The starting design is a 73-residue helical minibinder against GrpE, a nucleotide exchange factor for the chaperone DnaK, from an Omnitrophica bacterium.

Target sequence: MRKKKEEKPILGPDEVSEDIALLKEKADKCDEYESKYLKVHAEYENTRRRLEKEKNDHMKFANENIIARLFPIMDNFDMAFVSMEKAEDKSAVMEGIKMVQKEFHKVLGDNGVEKISTEGQKFDPNFHEAVMMVETEEYPDGAIMEEVRSGYTLNGRLLRPAQVKIAKNDKG

Starting binder: SSEDKKILREFFDKIIERLEKLLEELEKELEEEKKKPKDEQDKEYIANLEQQIKIVKAMIAVLKNMKEKVDKQ

Backbone model:
């Protein structure tokens, strides 16, 4: 007729109660592990996103530093031109320096490095750094009067702000 | 004048020397990055180094060309 029931004895009330408690404990553990997994996964995704952002920022900064190594050379040409202009030197020296300076700006522009415009511009803290205020009635308040040091962008991103003198026109 | 030519040549030579030094540094940095395993190489960094090498070479060429023009006058 039937096999002996020795495989699984009939459980008494106390044995059934203990089996239900054990199953509930395992279910609670499963929920706990699932919750921990979700937390760890979220922490991993947040960490991964943060590290990827830090990597991208580091790479952009390194690239900007490479191009910025040219700016002292550009500054040397600017200083030489200003020095000769101050002395009213109209020699072939001044013209030769000016021609090379123009060609250097062309080379930079062809590669996405643009000089920040300052002539006839209003001060913009996103691109300019004010190093002096000059009292004048000739310009509106906050207008750029003079470029002290050239600034540059790479494909629209700021590499170095232009240093400028701005007008202060608030006299009564 | 002959003095003006001397001043320009000396100024251009000094700038050429600085640019050639920078070129050497950029070329060394490019070589070092390319020595890394391909999966560790930063392609954007390599591209930017190559772009700057191109810029520096163009600037050197401008100066050498202008220096030659000065010598002919």
């Amino acid at each position: 007729m039937r096999k002996k029931k020795e495989e699984k004895p009939i459980l008494g009330p106390d044995e059934v109660s203990e089996d239900i408690a054990l199953l509930k404990e395992k279910a609670d553990k499963c929920d706990e592990y699932e919750s921990k997994y979700l937390k760890v996964h979220a922490e991993y995704e947040n960490t991964r996103r943060r590290l990827e952002k830090e990597k991208n920022d580091h790479m952009k900064f390194a690239n900007e530093n490479i191009i910025a190594r040219l700016f002292p050379i550009m500054d040397n040409f600017d200083m030489a031109f200003v020095s000769m202009e101050k002395a009213e030197d109209k020699s072939a020296v001044m013209e030769g320096i000016k021609m090379v300076q123009k060609e250097f700006h062309k080379v930079l522009g062809d590669n996405g490095v643009e000089k920040i415009s300052t002539e006839g511009q209003k001060f913009d803290p996103n691109f300019h750094e004010a190093v002096m205020m000059v009292e004048t009635e000739e310009y509106p308040d906050g207008a750029i009067m003079e470029e002290v040091r050239s600034g540059y962008t790479l494909n629209g991103r700021l590499l170095r702000p232009a240093q400028v003198k701005i007008a202060k026109n608030d006299k009564g | 004048s002959s003095e003006d030519k001397k001043i320009l040549r000396e100024f251009f030579d000094k700038i050429i020397e600085r640019l050639e030094k920078l070129l050497e540094e950029l070329e060394k940095e490019l070589e070092e990055e390319k020595k890394k395993p391909k999966d560790e190489q930063d392609k954007e960094y390599i591209a930017n180094l190559e772009q700057q090498i191109k810029i520096v070479k163009a600037m050197i060429a401008v100066l050498k060309n202008m220096k030659e023009k000065v010598d002919k006058q």

All structures and effects here are computed, not measured, and come from comparing predicted interfaces.

Two binder helices lie against a helical, largely hydrophobic target surface. The first runs from the target's V93, past F77 and I73, to R69. The second returns from the target's N63 and I66, past V107 and F104, to V100 and M99. Each mutant is compared with the reference, meaning the best design so far.

## Mutant 1: position 62

With V changed to T at position 62, the binder is predicted to grip the target far worse. V62, on helix 2, rests against the target's E103 and F104, while the mutant cannot be placed with confidence. Threonine has nearly the same shape, so the likely cost is burying a hydroxyl beside an aromatic ring.

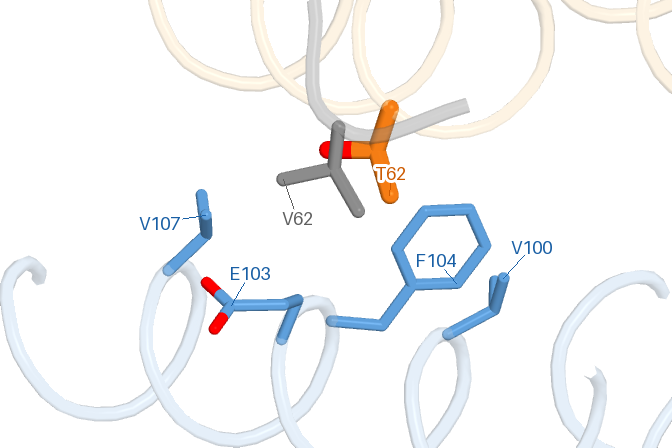
V to T at position 62 (old side chain gray, new orange), with target V100, E103, F104 and V107 in blue. Each close-up shows one of several predicted models, with close polar atoms joined by dashes; the discussion ignores those that don't recur across predictions.

## Mutant 2: position 66

Once M is changed to H at position 66, predicted affinity is higher. Histidine keeps this helix 2 position's packing against the target's M99 and V100, and also reaches E103 and hydrogen bonds to it. A ring with a hydrogen bond donor plausibly suits this border between greasy and acidic surface. Binder L8 also picks up target G96. This mutant becomes the reference.

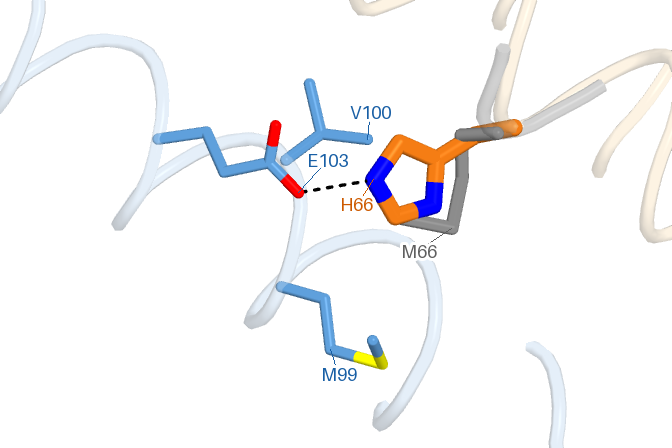
M to H at position 66, with target M99, V100 and E103.

## Mutant 3: position 44

Here is the call for E to D at position 44: predicted binding is flat. Although E44 touches target M59 in the starting model, it has no consistent partner in the reference, and neither does aspartate. Shortening this helix 2 acid seems immaterial, and E44 stays.

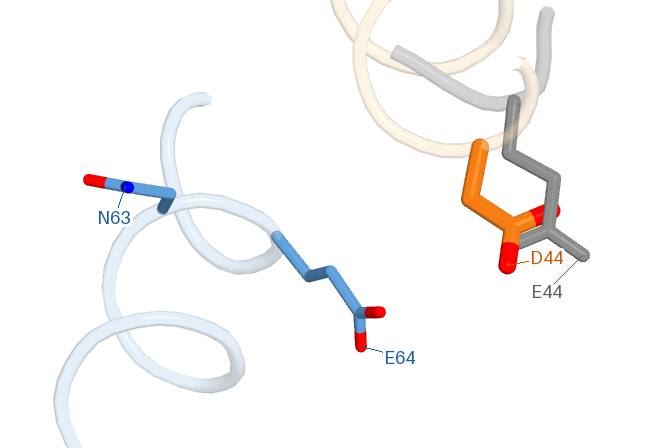
E to D at position 44, with target N63 and E64.

## Mutant 4: position 7

With I changed to K at position 7, the modelled grip is about the same. I7, early in helix 1, packs against the target's V93, which lysine only grazes. Elsewhere, binder E25 pairs with target R69, and binder L26 replaces Y45 against target I66. Either these shifts compensate or the I7 contact is minor. The change is not kept.

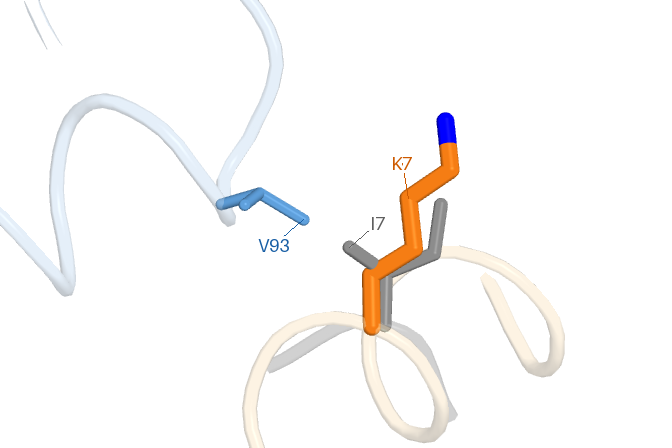
I to K at position 7, with target V93.

## Mutant 5: position 48

Once N becomes S at position 48, expected affinity is unchanged. Both residues sit against the target's N63 from helix 2. Serine adds a hydrogen bond there, while binder R18 loses target I73. An exposed hydrogen bond competes with water, which may be why it buys nothing. N48 stays.

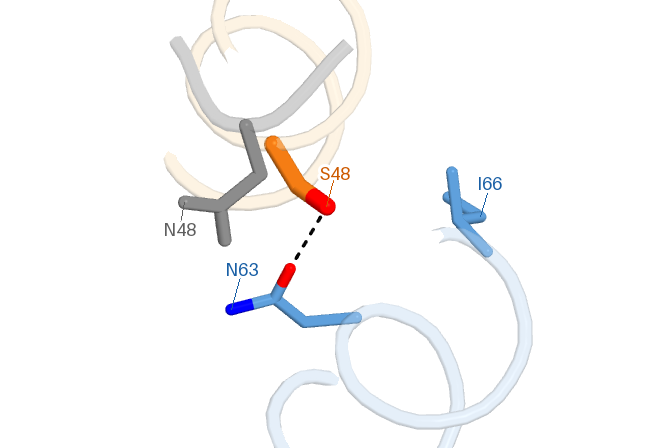
N to S at position 48, with target N63 and I66.

## Mutant 6: position 15

For I to V at position 15, the call is no real shift in predicted binding. Valine is a carbon smaller but still meets the target's F77 from helix 1, so that carbon appears dispensable. The reference keeps I15.

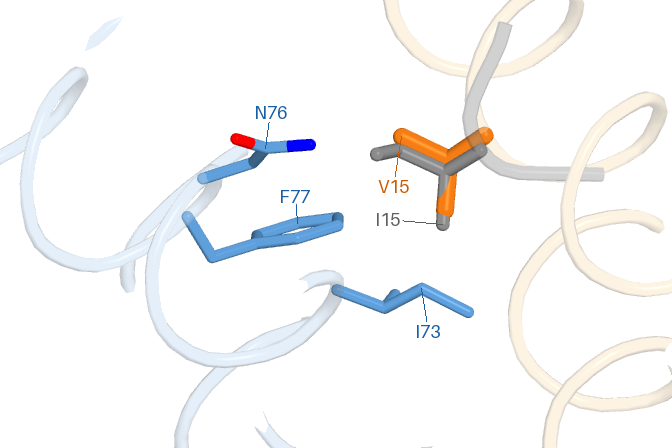
I to V at position 15, with target I73, N76 and F77.

## Mutant 7: position 18

Changing R to K at position 18 leaves the predicted grip much as it was. Both offer a positive charge on a long aliphatic stem, and both lean on the target's I73 from helix 1. Binder F11 also reaches target N76, without evident benefit. R18 is retained.

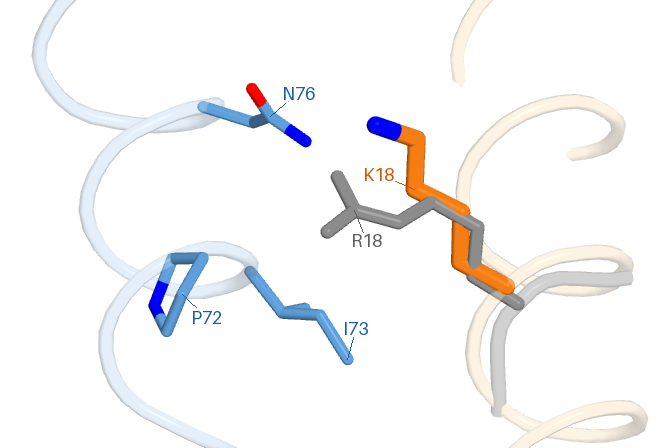
R to K at position 18, with target P72, I73 and N76.

## Mutant 8: position 12

Once F is changed to L at position 12, predicted affinity is far lower. F12 extends from helix 1 onto the target's V100, which leucine hardly reaches. Since leucine is hydrophobic too, the ring's size and shape probably matter. F12 stays.

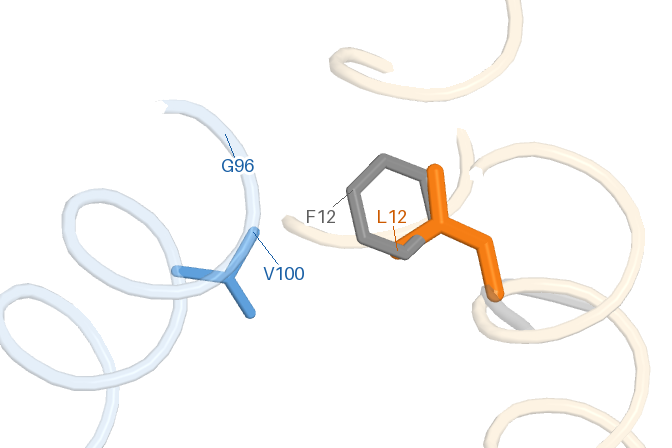
F to L at position 12, with target G96 and V100.

## Mutant 9: position 12

The call for F to E at position 12 is that predicted binding is down. Glutamate also makes little contact with the target's V100. Binder H66 shifts toward target G96, losing M99 and its hydrogen bond to E103, and binder I7 leaves target V93, though binder E25 pairs with target R69. Again the missing ring is the likely cause, but the contacts don't establish why leucine costs more. The reference stands.

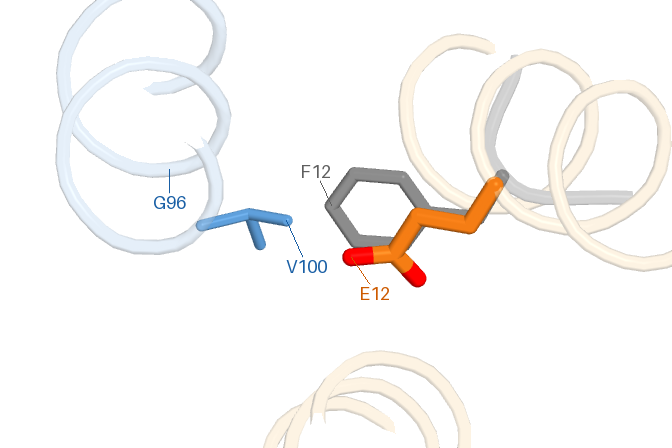
F to E at position 12, with target G96 and V100.

## Mutant 10: position 59

With M changed to R at position 59, the binder is expected to hold the target far worse. Binder M59, in the middle of helix 2, nestles among the target's L70, F104 and L108. Arginine yields no reliable model of the complex, presumably because a bulky charged group is costly to bury there. The change is dropped.

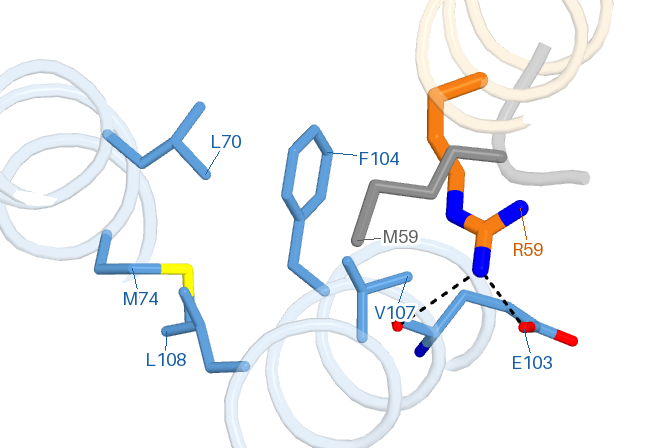
M to R at position 59, with target L70, M74, E103, F104, V107 and L108.

## Mutant 11: position 62

Once V becomes I at position 62, modelled affinity is higher. Isoleucine meets the same target residues, E103 and F104, and probably fills the space better. Together with the threonine result, this suggests the site rewards nonpolar bulk. Helix 1 adjusts too: D4 forms a salt bridge with target K90, L8 reaches target I97 and F11 reaches target N76, while I15 leaves target F77. This is the new reference, carrying I62 and H66.

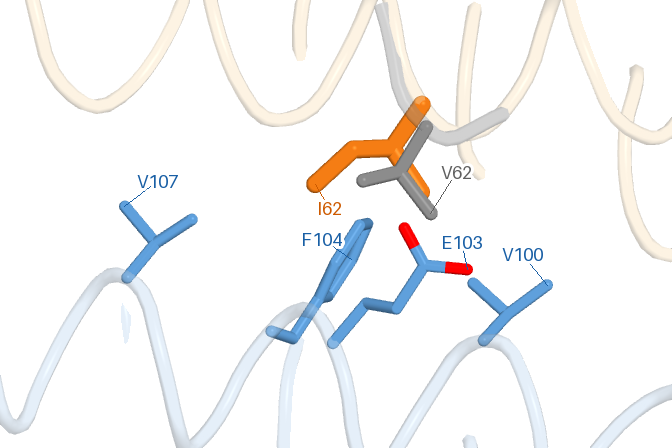
V to I at position 62, with target V100, E103, F104 and V107.

## Mutant 12: position 22

For L to E at position 22, the call is weaker predicted binding. L22, on helix 1, covers the target's R69 and L70. Glutamate keeps only R69 and forms no salt bridge with it. Binder R18 also loses its hydrogen bond to target N76, and binder L19 and Q52 lose target F104 and I67, respectively. The position seems to need hydrophobic packing despite the nearby charge, so L22 stays.

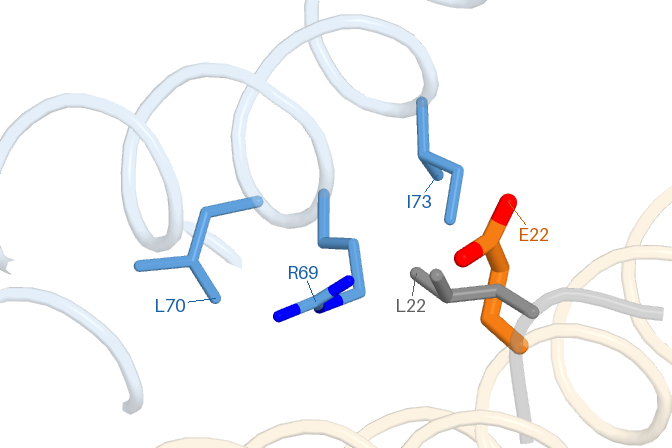
L to E at position 22, with target R69, L70 and I73.

## Mutant 13: position 29

With E changed to L at position 29, the predicted grip is worse. E29, further along helix 1, forms a salt bridge with the target's R69. Leucine cannot do that and only brushes target I66, which also loses contact with binder Y45. The likely cost is giving up a charge pair for little packing. E29 is kept.

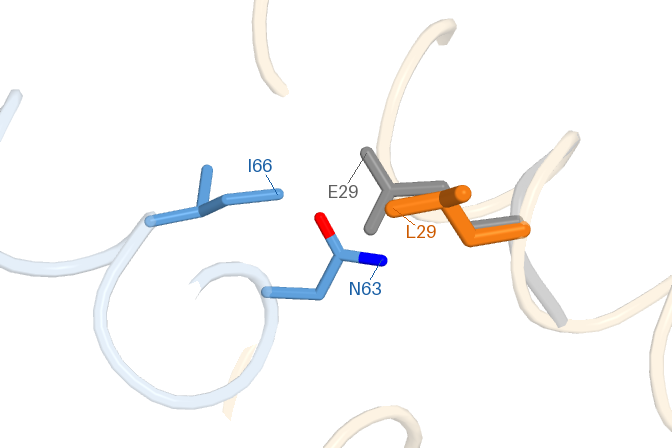
E to L at position 29, with the old binder laid onto the new pose and target N63 and I66 shown.

## Mutant 14: position 35

Once K is changed to A at position 35, computed affinity is essentially unchanged. Neither residue, at the end of helix 1, makes lasting contact with the target, so there is apparently little to gain or lose. The reference keeps K35.

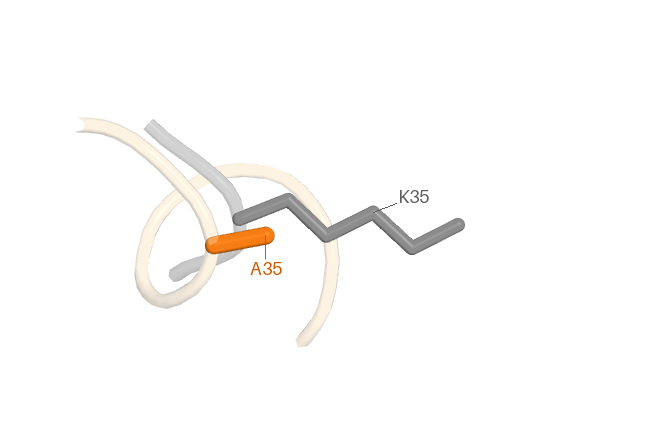
K to A at position 35, with no target residue close enough to draw.

## Mutant 15: position 15

The call for I to L at position 15 is flat predicted binding. In the current reference, I15 lies against the target's N76. Leucine adds F77, while binder Q52 loses target I67. As with valine, the site seems tolerant of aliphatic shape, and the change is not adopted.

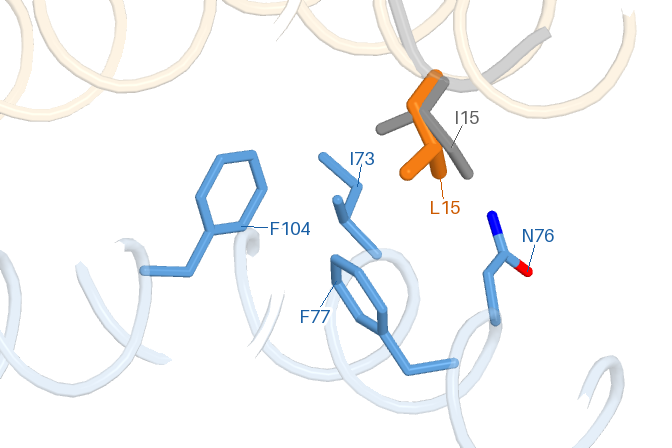
I to L at position 15, with target I73, N76, F77 and F104.

## The design and its target

The best design overall is mutant 11, combining M to H at position 66 with V to I at position 62. Its interface is confidently modelled, and its predicted binding is far better than the starting design's.

Final binder: SSEDKKILREFFDKIIERLEKLLEELEKELEEEKKKPKDEQDKEYIANLEQQIKIVKAMIAILKNHKEKVDKQ

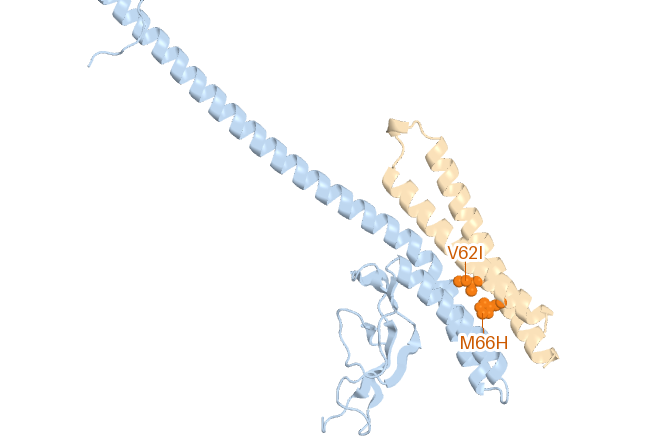
The final complex, with the target pale blue, the binder pale orange and the changed side chains as orange spheres.

The predictions favor a well-filled hydrophobic center. On the binder, that means an aromatic F12 on target V100, M59 among target L70, F104 and L108, isoleucine at 62 against target F104, and L22 on target L70. At the margins they favor polar partners: histidine at 66 for target E103 and an acid at 29 for target R69.

Binder positions 7, 15, 18, 35, 44 and 48 tolerate the changes tried without gaining from them. Binder F11, L19, I55 and L63 also line the interface but remain untested. The predictions argue against shrinking the ring at 12, putting charge at 12, 22 or 59, placing a hydroxyl at 62, or trading the salt bridge at 29 for a hydrophobic side chain.